The target is a blue (type 1) copper domain-containing protein from Salarchaeum.

Target sequence, possibly one domain of the protein: MDRRQFLRTAGVGSVAALAGCAGGTNVTVTSLPPETVLVKVAPDGGYKFSPDTLTIEAGTTVIWKWFDGGHNVVPDGIPAESDWKGHEEWEGPGFEHQHTFTVPGDYHYICVPHENLGMVGDITVVEE

Starting nanobody, numbered sequentially along the chain: QVQLVESGGGLVQAGGSLRLSCAASGYTFSIYAMGWYRQAPGKERELVAGIDVGDGRAYYADSVKGRFTISRDNAKNTVYLQMNSLKPEDTAVYYCAAFTTGNSRHPYWGQGTQVTVSS

The two are predicted to dock like this:
Amino acid sequence: MDRRQFLRTAGVGSVAALAGCAGGTNVTVTSLPPETVLVKVAPDGGYKFSPDTLTIEAGTTVIWKWFDGGHNVVPDGIPAESDWKGHEEWEGPGFEHQHTFTVPGDYHYICVPHENLGMVGDITVVEE
Amino acid sequence: QVQLVESGGGLVQAGGSLRLSCAASGYTFSIYAMGWYRQAPGKERELVAGIDVGDGRAYYADSVKGRFTISRDNAKNTVYLQMNSLKPEDTAVYYCAAFTTGNSRHPYWGQGTQVTVSS
């Protein structure tokens, strides 16, 4: 029988693995709070996003936080149904941009002034 | 629809100075930033200096901090790059770029102006 339940993805079991079973037959209820992922823009002054590659579930919010100046986050190859516009103005340390990704697919984005130095990022959004 | 005209390049001895100018015309009200890029033979084009049109905040590559100053004429869509203490490593074609709202992936480019720094 190949009835597979792909709802049991990782990420929930870490705390449950630490907590011993306390009642014999109890089952820990898994809940999926909104996921938030941080991407650093130019950490240590480098021309990079960190991490520059992500795989996230639909419904995940990504926060870009700037650590150095002269950078932007511009979509360059995203699913047609996505409404993500990025942040085209150049910003400096302390600025944040965020987006909640709901459309599955592959997202490529760049820092326009530094694209040719490799300052690019990729996000894969998968269905839950 | 944005046209950029650079001037001020040339040949200069090491330690010398040059001032580049870039005048923007055409559809200029959507420009949010302007910058100077340079490209040396066999290298990728790199951002040297940029300026936010709205608040005038300037950004510099580490290789030029303290030597180059970008500025903007408040009455014109013109940016300047004052280049002091020039080194042979600054030899490149310098390009002006303008970034417009809604189309930042495709900045407008000038034709470039050659800067040559001899030792």

All structures here are modelled and every statement about binding is a prediction drawn from them, not a measurement.

The first variant puts arginine in place of Tyr32 in CDR1 and histidine in place of Thr100 in CDR3. Predicted affinity falls relative to the starting design, which remains the running best. Tyr32 lies against the target's Glu88 and Glu89 and hydrogen-bonds to the Glu88 backbone, while Thr100 only grazes Glu88. Arginine might seem a natural partner for glutamates, but the variant cannot be placed reliably on the target.

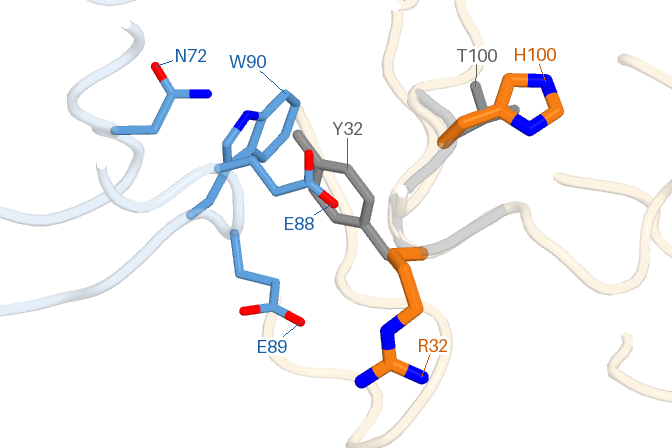
Arginine for Tyr32 and histidine for Thr100, overlaid on the earlier pose near the target's Glu88 and Glu89, with old side chains gray, new ones orange and target residues blue. Here and below, any dashes link polar atoms that lie close in one sampled model; only those that persist from model to model count as bonds in the text.

With glycine in place of Tyr32 and phenylalanine in place of Tyr59 in CDR2, the predicted strength of binding shrinks. Tyr59 covers the target's Gly69, Gly70 and Trp90. Phenylalanine keeps that ring without its hydroxyl, whereas glycine removes the whole side chain at 32. Glycine is the more drastic change, but with no dependable pose the effects cannot be separated.

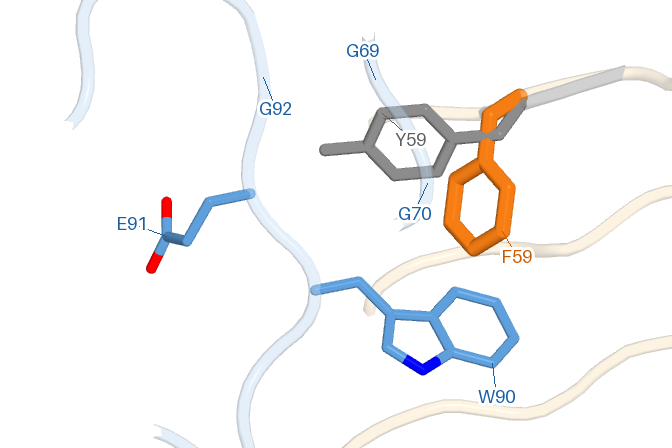
Phenylalanine for Tyr59, overlaid on the earlier pose by the target's Gly69, Gly70 and Trp90.

The variant with serine in place of Phe29 in CDR1 and leucine in place of Arg105 in CDR3 is predicted to be a stronger binder, and becomes the running best. Neither residue at 29 keeps contact with the target. Arg105 forms a salt bridge with the target's Asp76; leucine gives this up, stays against Asp76 and also reaches Val74 and Ile110. Covering those nonpolar side chains plausibly compensates, although Ser29 could contribute indirectly.

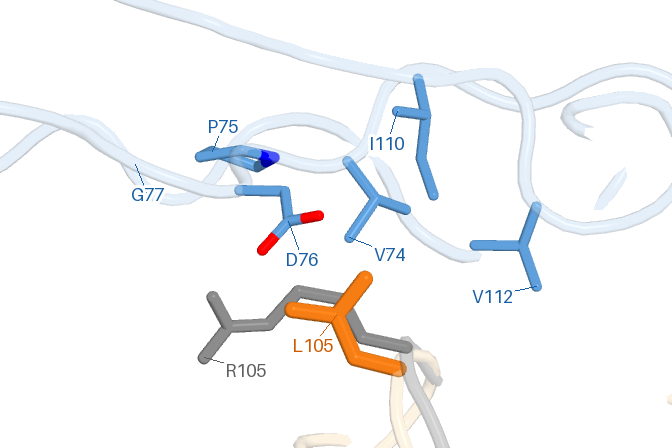
Leucine for Arg105, with the target's Val74, Asp76 and Ile110.

With serine in place of Gly50 and lysine in place of Arg57, both in CDR2, predicted affinity falls sharply. Gly50 sits at the edge of the target's Trp90, and Arg57 brushes its Gly92. The variant has no reliable pose. One possibility is that even a small side chain at 50 disturbs the fit around Trp90.

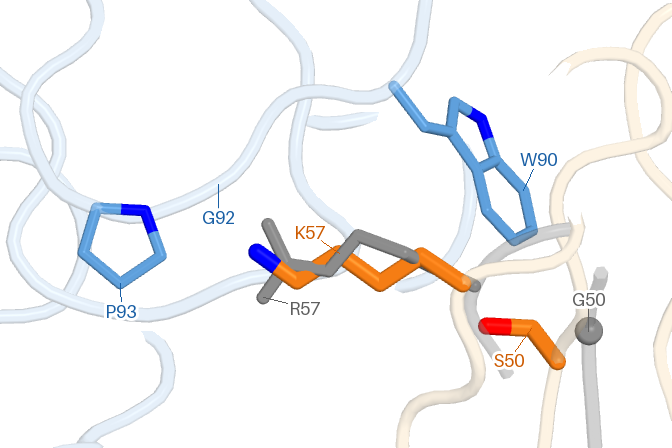
Serine for Gly50 and lysine for Arg57, near the target's Trp90 and Gly92.

For the variant with asparagine in place of Asp52 in CDR2 and isoleucine in place of Leu105, the predicted strength of binding grows greatly, and both substitutions join the running best. Asp52 hardly meets the target's Trp90, but Asn52 hydrogen-bonds to its backbone. An amide can donate a hydrogen bond, and the swap also removes a negative charge near an acidic loop. Ile105 keeps the target's Val74 and Asp76 but lets go of Ile110.

The wider interface shifts too. The binder's framework Tyr37 bonds to the backbone of the target's Pro113, framework Glu44 meets the target's Leu117, and Tyr59 extends to the target's Glu91. Meanwhile the binder's Tyr32 and Gly102 lose hydrogen bonds to Glu88, and Tyr32 leaves Glu89. The gain belongs to the pair of substitutions.

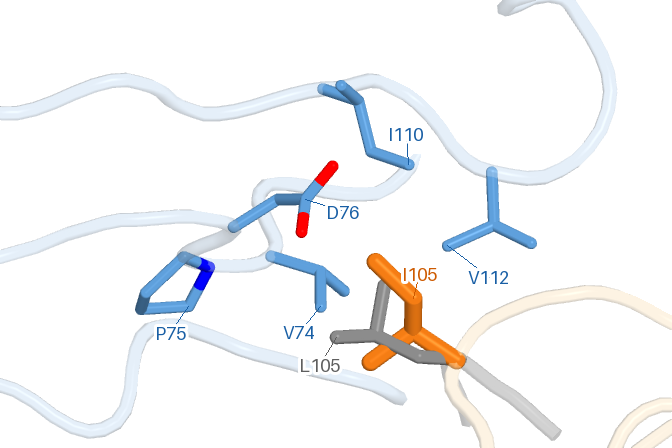
Isoleucine for Leu105, with the target's Val74, Asp76 and Ile110.

A CDR3 variant with isoleucine in place of both Thr100 and Thr101, and valine in place of Ile105, is predicted to bind more weakly than the running best. Position 100 stays marginal. Thr101 hydrogen-bonds to the target's Glu88, which an isoleucine side chain cannot do, though the binder's Gly102 regains its bond there. The shorter Val105 touches the target's Asp76 and Ile110 but misses Val74. Either loss could matter.

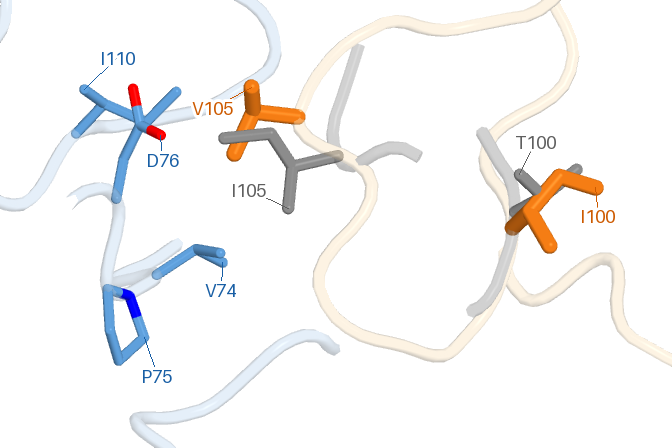
Valine for Ile105 and isoleucine for Thr100, with the target's Val74, Asp76 and Ile110.

With tyrosine in place of both Thr101 and His106 in CDR3, predicted affinity falls steeply. Tyr101 rests against the target's Glu88 without threonine's hydrogen bond, and Tyr106 loses histidine's bond to the target's Glu115. The binder's Phe99 also slips off the target's Pro113. Tyr32 and Gly102 recover their original contacts, but these apparently cannot make up for the losses.

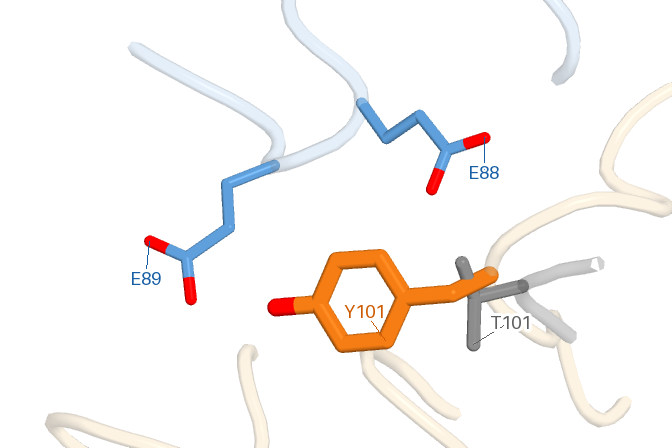
Tyrosine for Thr101, beside the target's Glu88 and Glu89.

With isoleucine in place of both Gly50 and Thr101, the predicted strength of binding shrinks greatly. Ile50 makes fuller contact with the target's Trp90, while Ile101 again forfeits the bond to Glu88. The binder's Tyr32 and Gly102 regain their original contacts, but its Tyr37 and Phe99 lose the target's Pro113, and its Glu44 loses Leu117. Bulk at 50 may nudge the binder aside, so an added contact need not be a benefit.

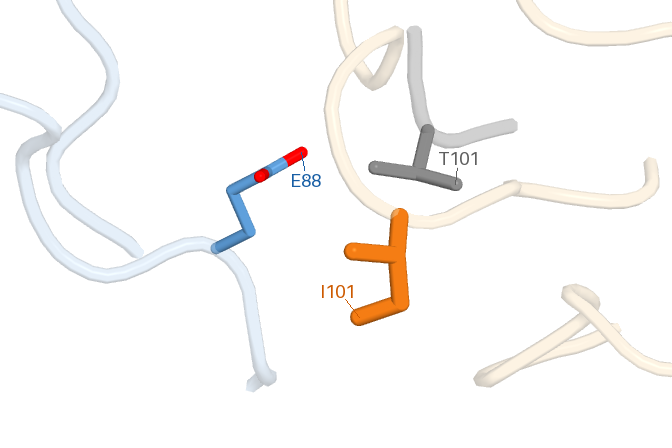
Isoleucine for Thr101, beside the target's Glu88.

The variant with serine in place of both Gly50 and Tyr59 is predicted to be a much weaker binder. It adds a side chain next to the target's Trp90 and removes the ring spanning Gly69, Gly70, Trp90 and Glu91. Either could unsettle this patch, and the model finds no convincing placement.

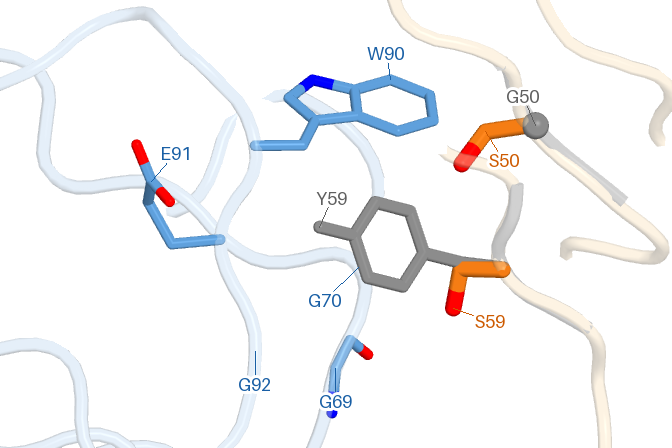
Serines for Gly50 and Tyr59, overlaid on the earlier pose near the target's Gly69, Gly70 and Trp90.

With leucine in place of Ile51 in CDR2 and histidine in place of Thr100, predicted affinity falls. Before and after, position 51 only skims the target's Trp90 and position 100 its Glu88, so the contacts do not explain the decline. His100 is compatible with a defined pose here, which hints that Arg32 unsettled the first variant.

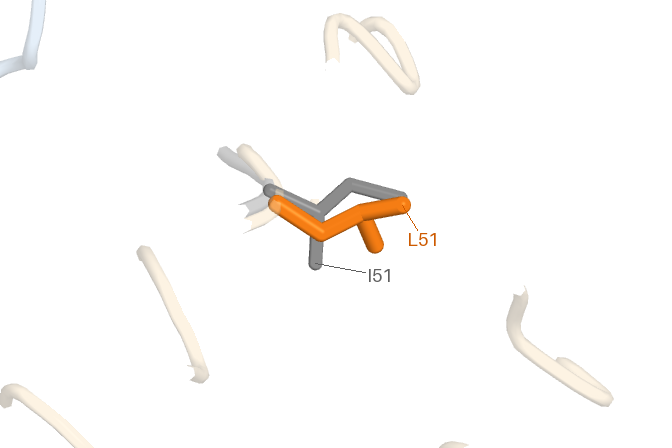
Leucine for Ile51, with no target residue close enough to draw.

With lysine in place of Arg57 and histidine in place of Thr101, the predicted strength of binding grows, giving a new running best. Neither residue at 57 holds the target in this setting. His101 keeps the hydrogen bond to the target's Glu88 and also lies against it, combining what threonine and tyrosine each offered. That makes it the likelier contributor. Tolerance of Lys57 here also points to Ser50 as the problem when those two were paired.

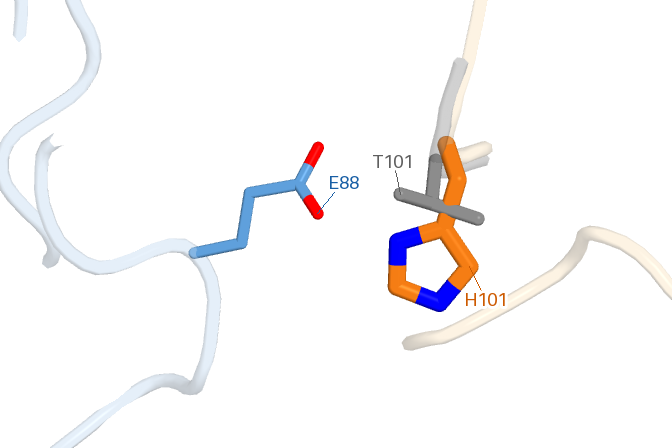
Histidine for Thr101, beside the target's Glu88.

The variant with valine in place of Tyr32, tyrosine in place of Asn52 and arginine in place of Thr100 is predicted to bind far more weakly. It removes the ring lying against the target's Glu88, replaces the amide bonded to the Trp90 backbone, and puts a long charged side chain at a marginal position. Its pose is uncertain, and no one substitution can be blamed.

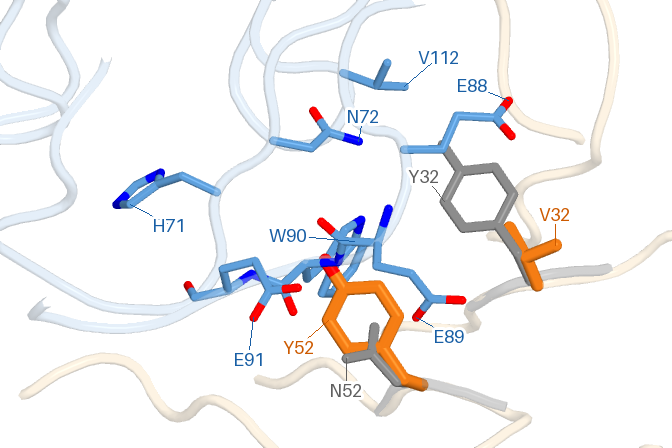
Tyrosine for Asn52 and valine for Tyr32, overlaid on the earlier pose near the target's Asn72, Glu88 and Trp90.

With asparagine in place of Gly50 and aspartate in place of Tyr59, predicted affinity drops sharply. In the running best, Tyr59 both covers its patch and hydrogen-bonds to the backbone of the target's Trp90. Aspartate offers little surface and would bring negative charge toward the target's Glu91, while asparagine may crowd Trp90. No trustworthy pose emerges to test either idea.

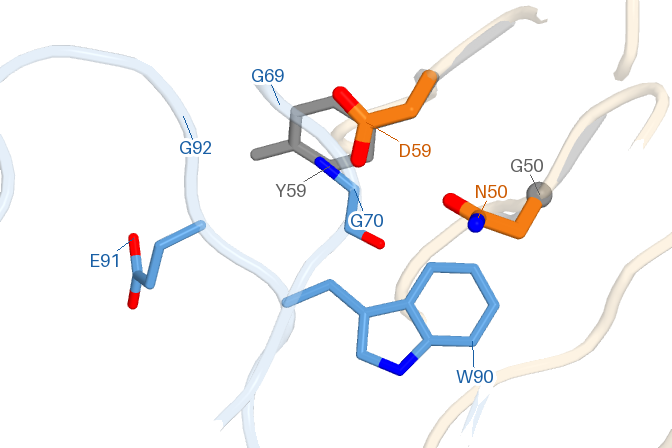
Aspartate for Tyr59 and asparagine for Gly50, overlaid on the earlier pose near the target's Trp90 and Glu91.

With glycine in place of Tyr32 and isoleucine in place of Gly50, the predicted strength of binding shrinks greatly. The variant gives up the ring against the target's Glu88 and adds bulk beside Trp90. Ile50 allowed a defined pose earlier but there is none here, which suggests that Tyr32 helps seat the binder.

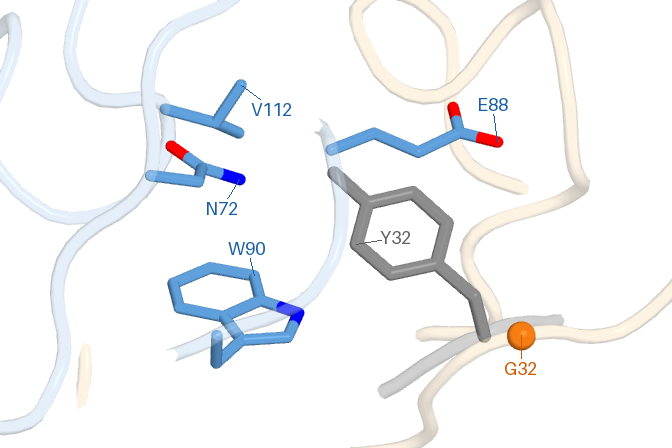
Glycine for Tyr32, near the target's Asn72, Glu88 and Trp90.

The variant with arginine in place of Ile105 and proline in place of His106 is predicted to bind about as well as the running best, which is kept. Ile105 at this stage touches the target's Val74, Asp76 and Ile110; arginine instead forms salt bridges with Asp76 and Glu115. Proline drops what has become a faint contact between His106 and Glu115, while the binder's Gly102 and Ser104 gain hydrogen bonds to Glu88 and Asp76, respectively. Polar contacts seem able to stand in for nonpolar ones here.

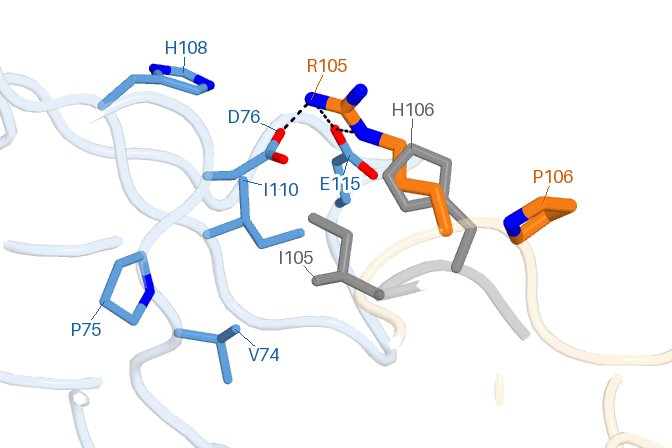
Arginine for Ile105 and proline for His106, with the target's Val74, Asp76, Ile110 and Glu115.

With serine in place of Tyr59 and threonine in place of Pro107 in CDR3, predicted affinity falls steeply. Ser59 hydrogen-bonds to the backbone of the target's Gly70, and the binder's Lys57 gains a salt bridge to Glu91, but tyrosine's broad coverage and its bond to Trp90 are gone. Either residue at 107 only brushes the target's Val112. The missing ring is the likelier cause, although losing proline may also loosen the loop.

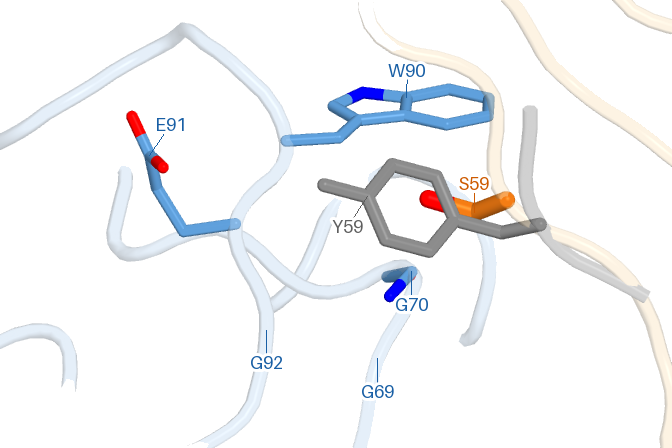
Serine for Tyr59, with the target's Gly69, Gly70, Trp90 and Glu91.

With threonine in place of Ala58 and tryptophan in place of Tyr59 in CDR2, plus asparagine in place of Ser104 in CDR3, the predicted strength of binding grows, and all three are kept. Positions 58 and 104 have no lasting contact before or after. Trp59 gives up tyrosine's hydrogen bond but covers the target's Gly69, Gly70, Trp90 and Glu91 and extends to Gly92. Glycines leave the backbone exposed to a broad, flat ring, a plausible though unisolated source of the gain.

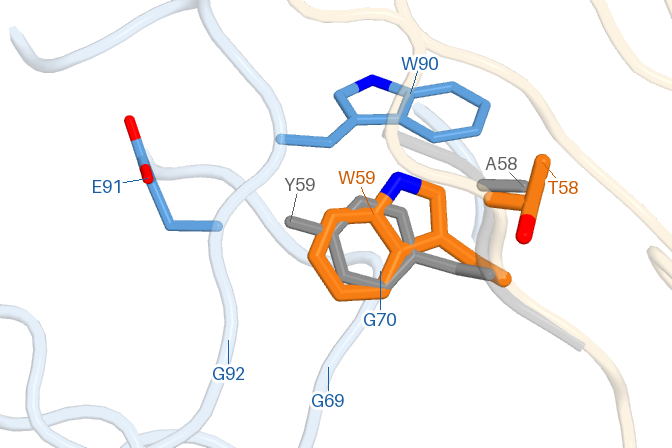
Tryptophan for Tyr59 and threonine for Ala58, with the target's Gly69, Gly70, Trp90, Glu91 and Gly92.

This variant is the best overall, with a confidently modelled interface and far stronger predicted binding than the start. It carries Ser29, Asn52, Lys57, Thr58, Trp59, His101, Asn104 and Ile105.

Final sequence: QVQLVESGGGLVQAGGSLRLSCAASGYTSSIYAMGWYRQAPGKERELVAGINVGDGKTWYADSVKGRFTISRDNAKNTVYLQMNSLKPEDTAVYYCAAFTHGNNIHPYWGQGTQVTVSS

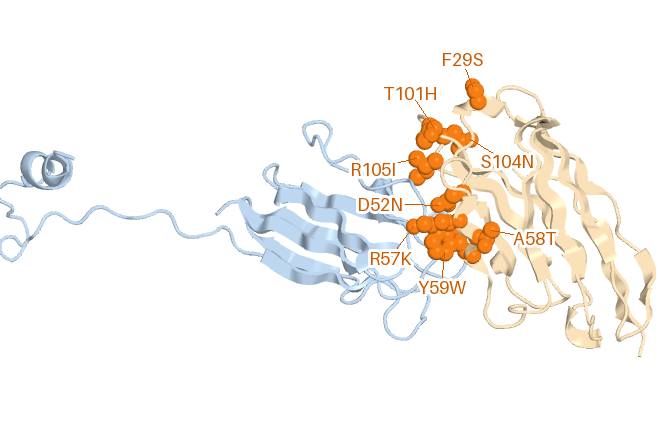
The final complex, with the target pale blue, the binder pale orange and side chains that differ from the start as orange spheres.

The predictions favor a binder built around the target's Trp90, surrounded by the binder's Ala33, Leu47, Trp59 and Phe99. They favor a large aromatic at 59 over the neighboring glycines, and a neutral amide at 52 to bond with the Trp90 backbone. At the target's Glu88 they favor histidine at 101, which both touches and hydrogen-bonds, and tyrosine at 32, which finally also bonds to the target's Asn72. Position 105 suits isoleucine against the target's Val74, Asp76 and Ile110, though arginine paired with Pro106 does about as well. The binder's Tyr37, Glu44, Arg45 and His106 complete the interface along the target's loop from Pro113 to Leu117.

The predictions disfavor any tested side chain at 50, small residues at 59, replacement of Tyr32 or Thr100, and loss of the hydrogen bond from 101. Because substitutions always come in groups, these preferences are inferences, firmest where the same pattern recurs with different partners.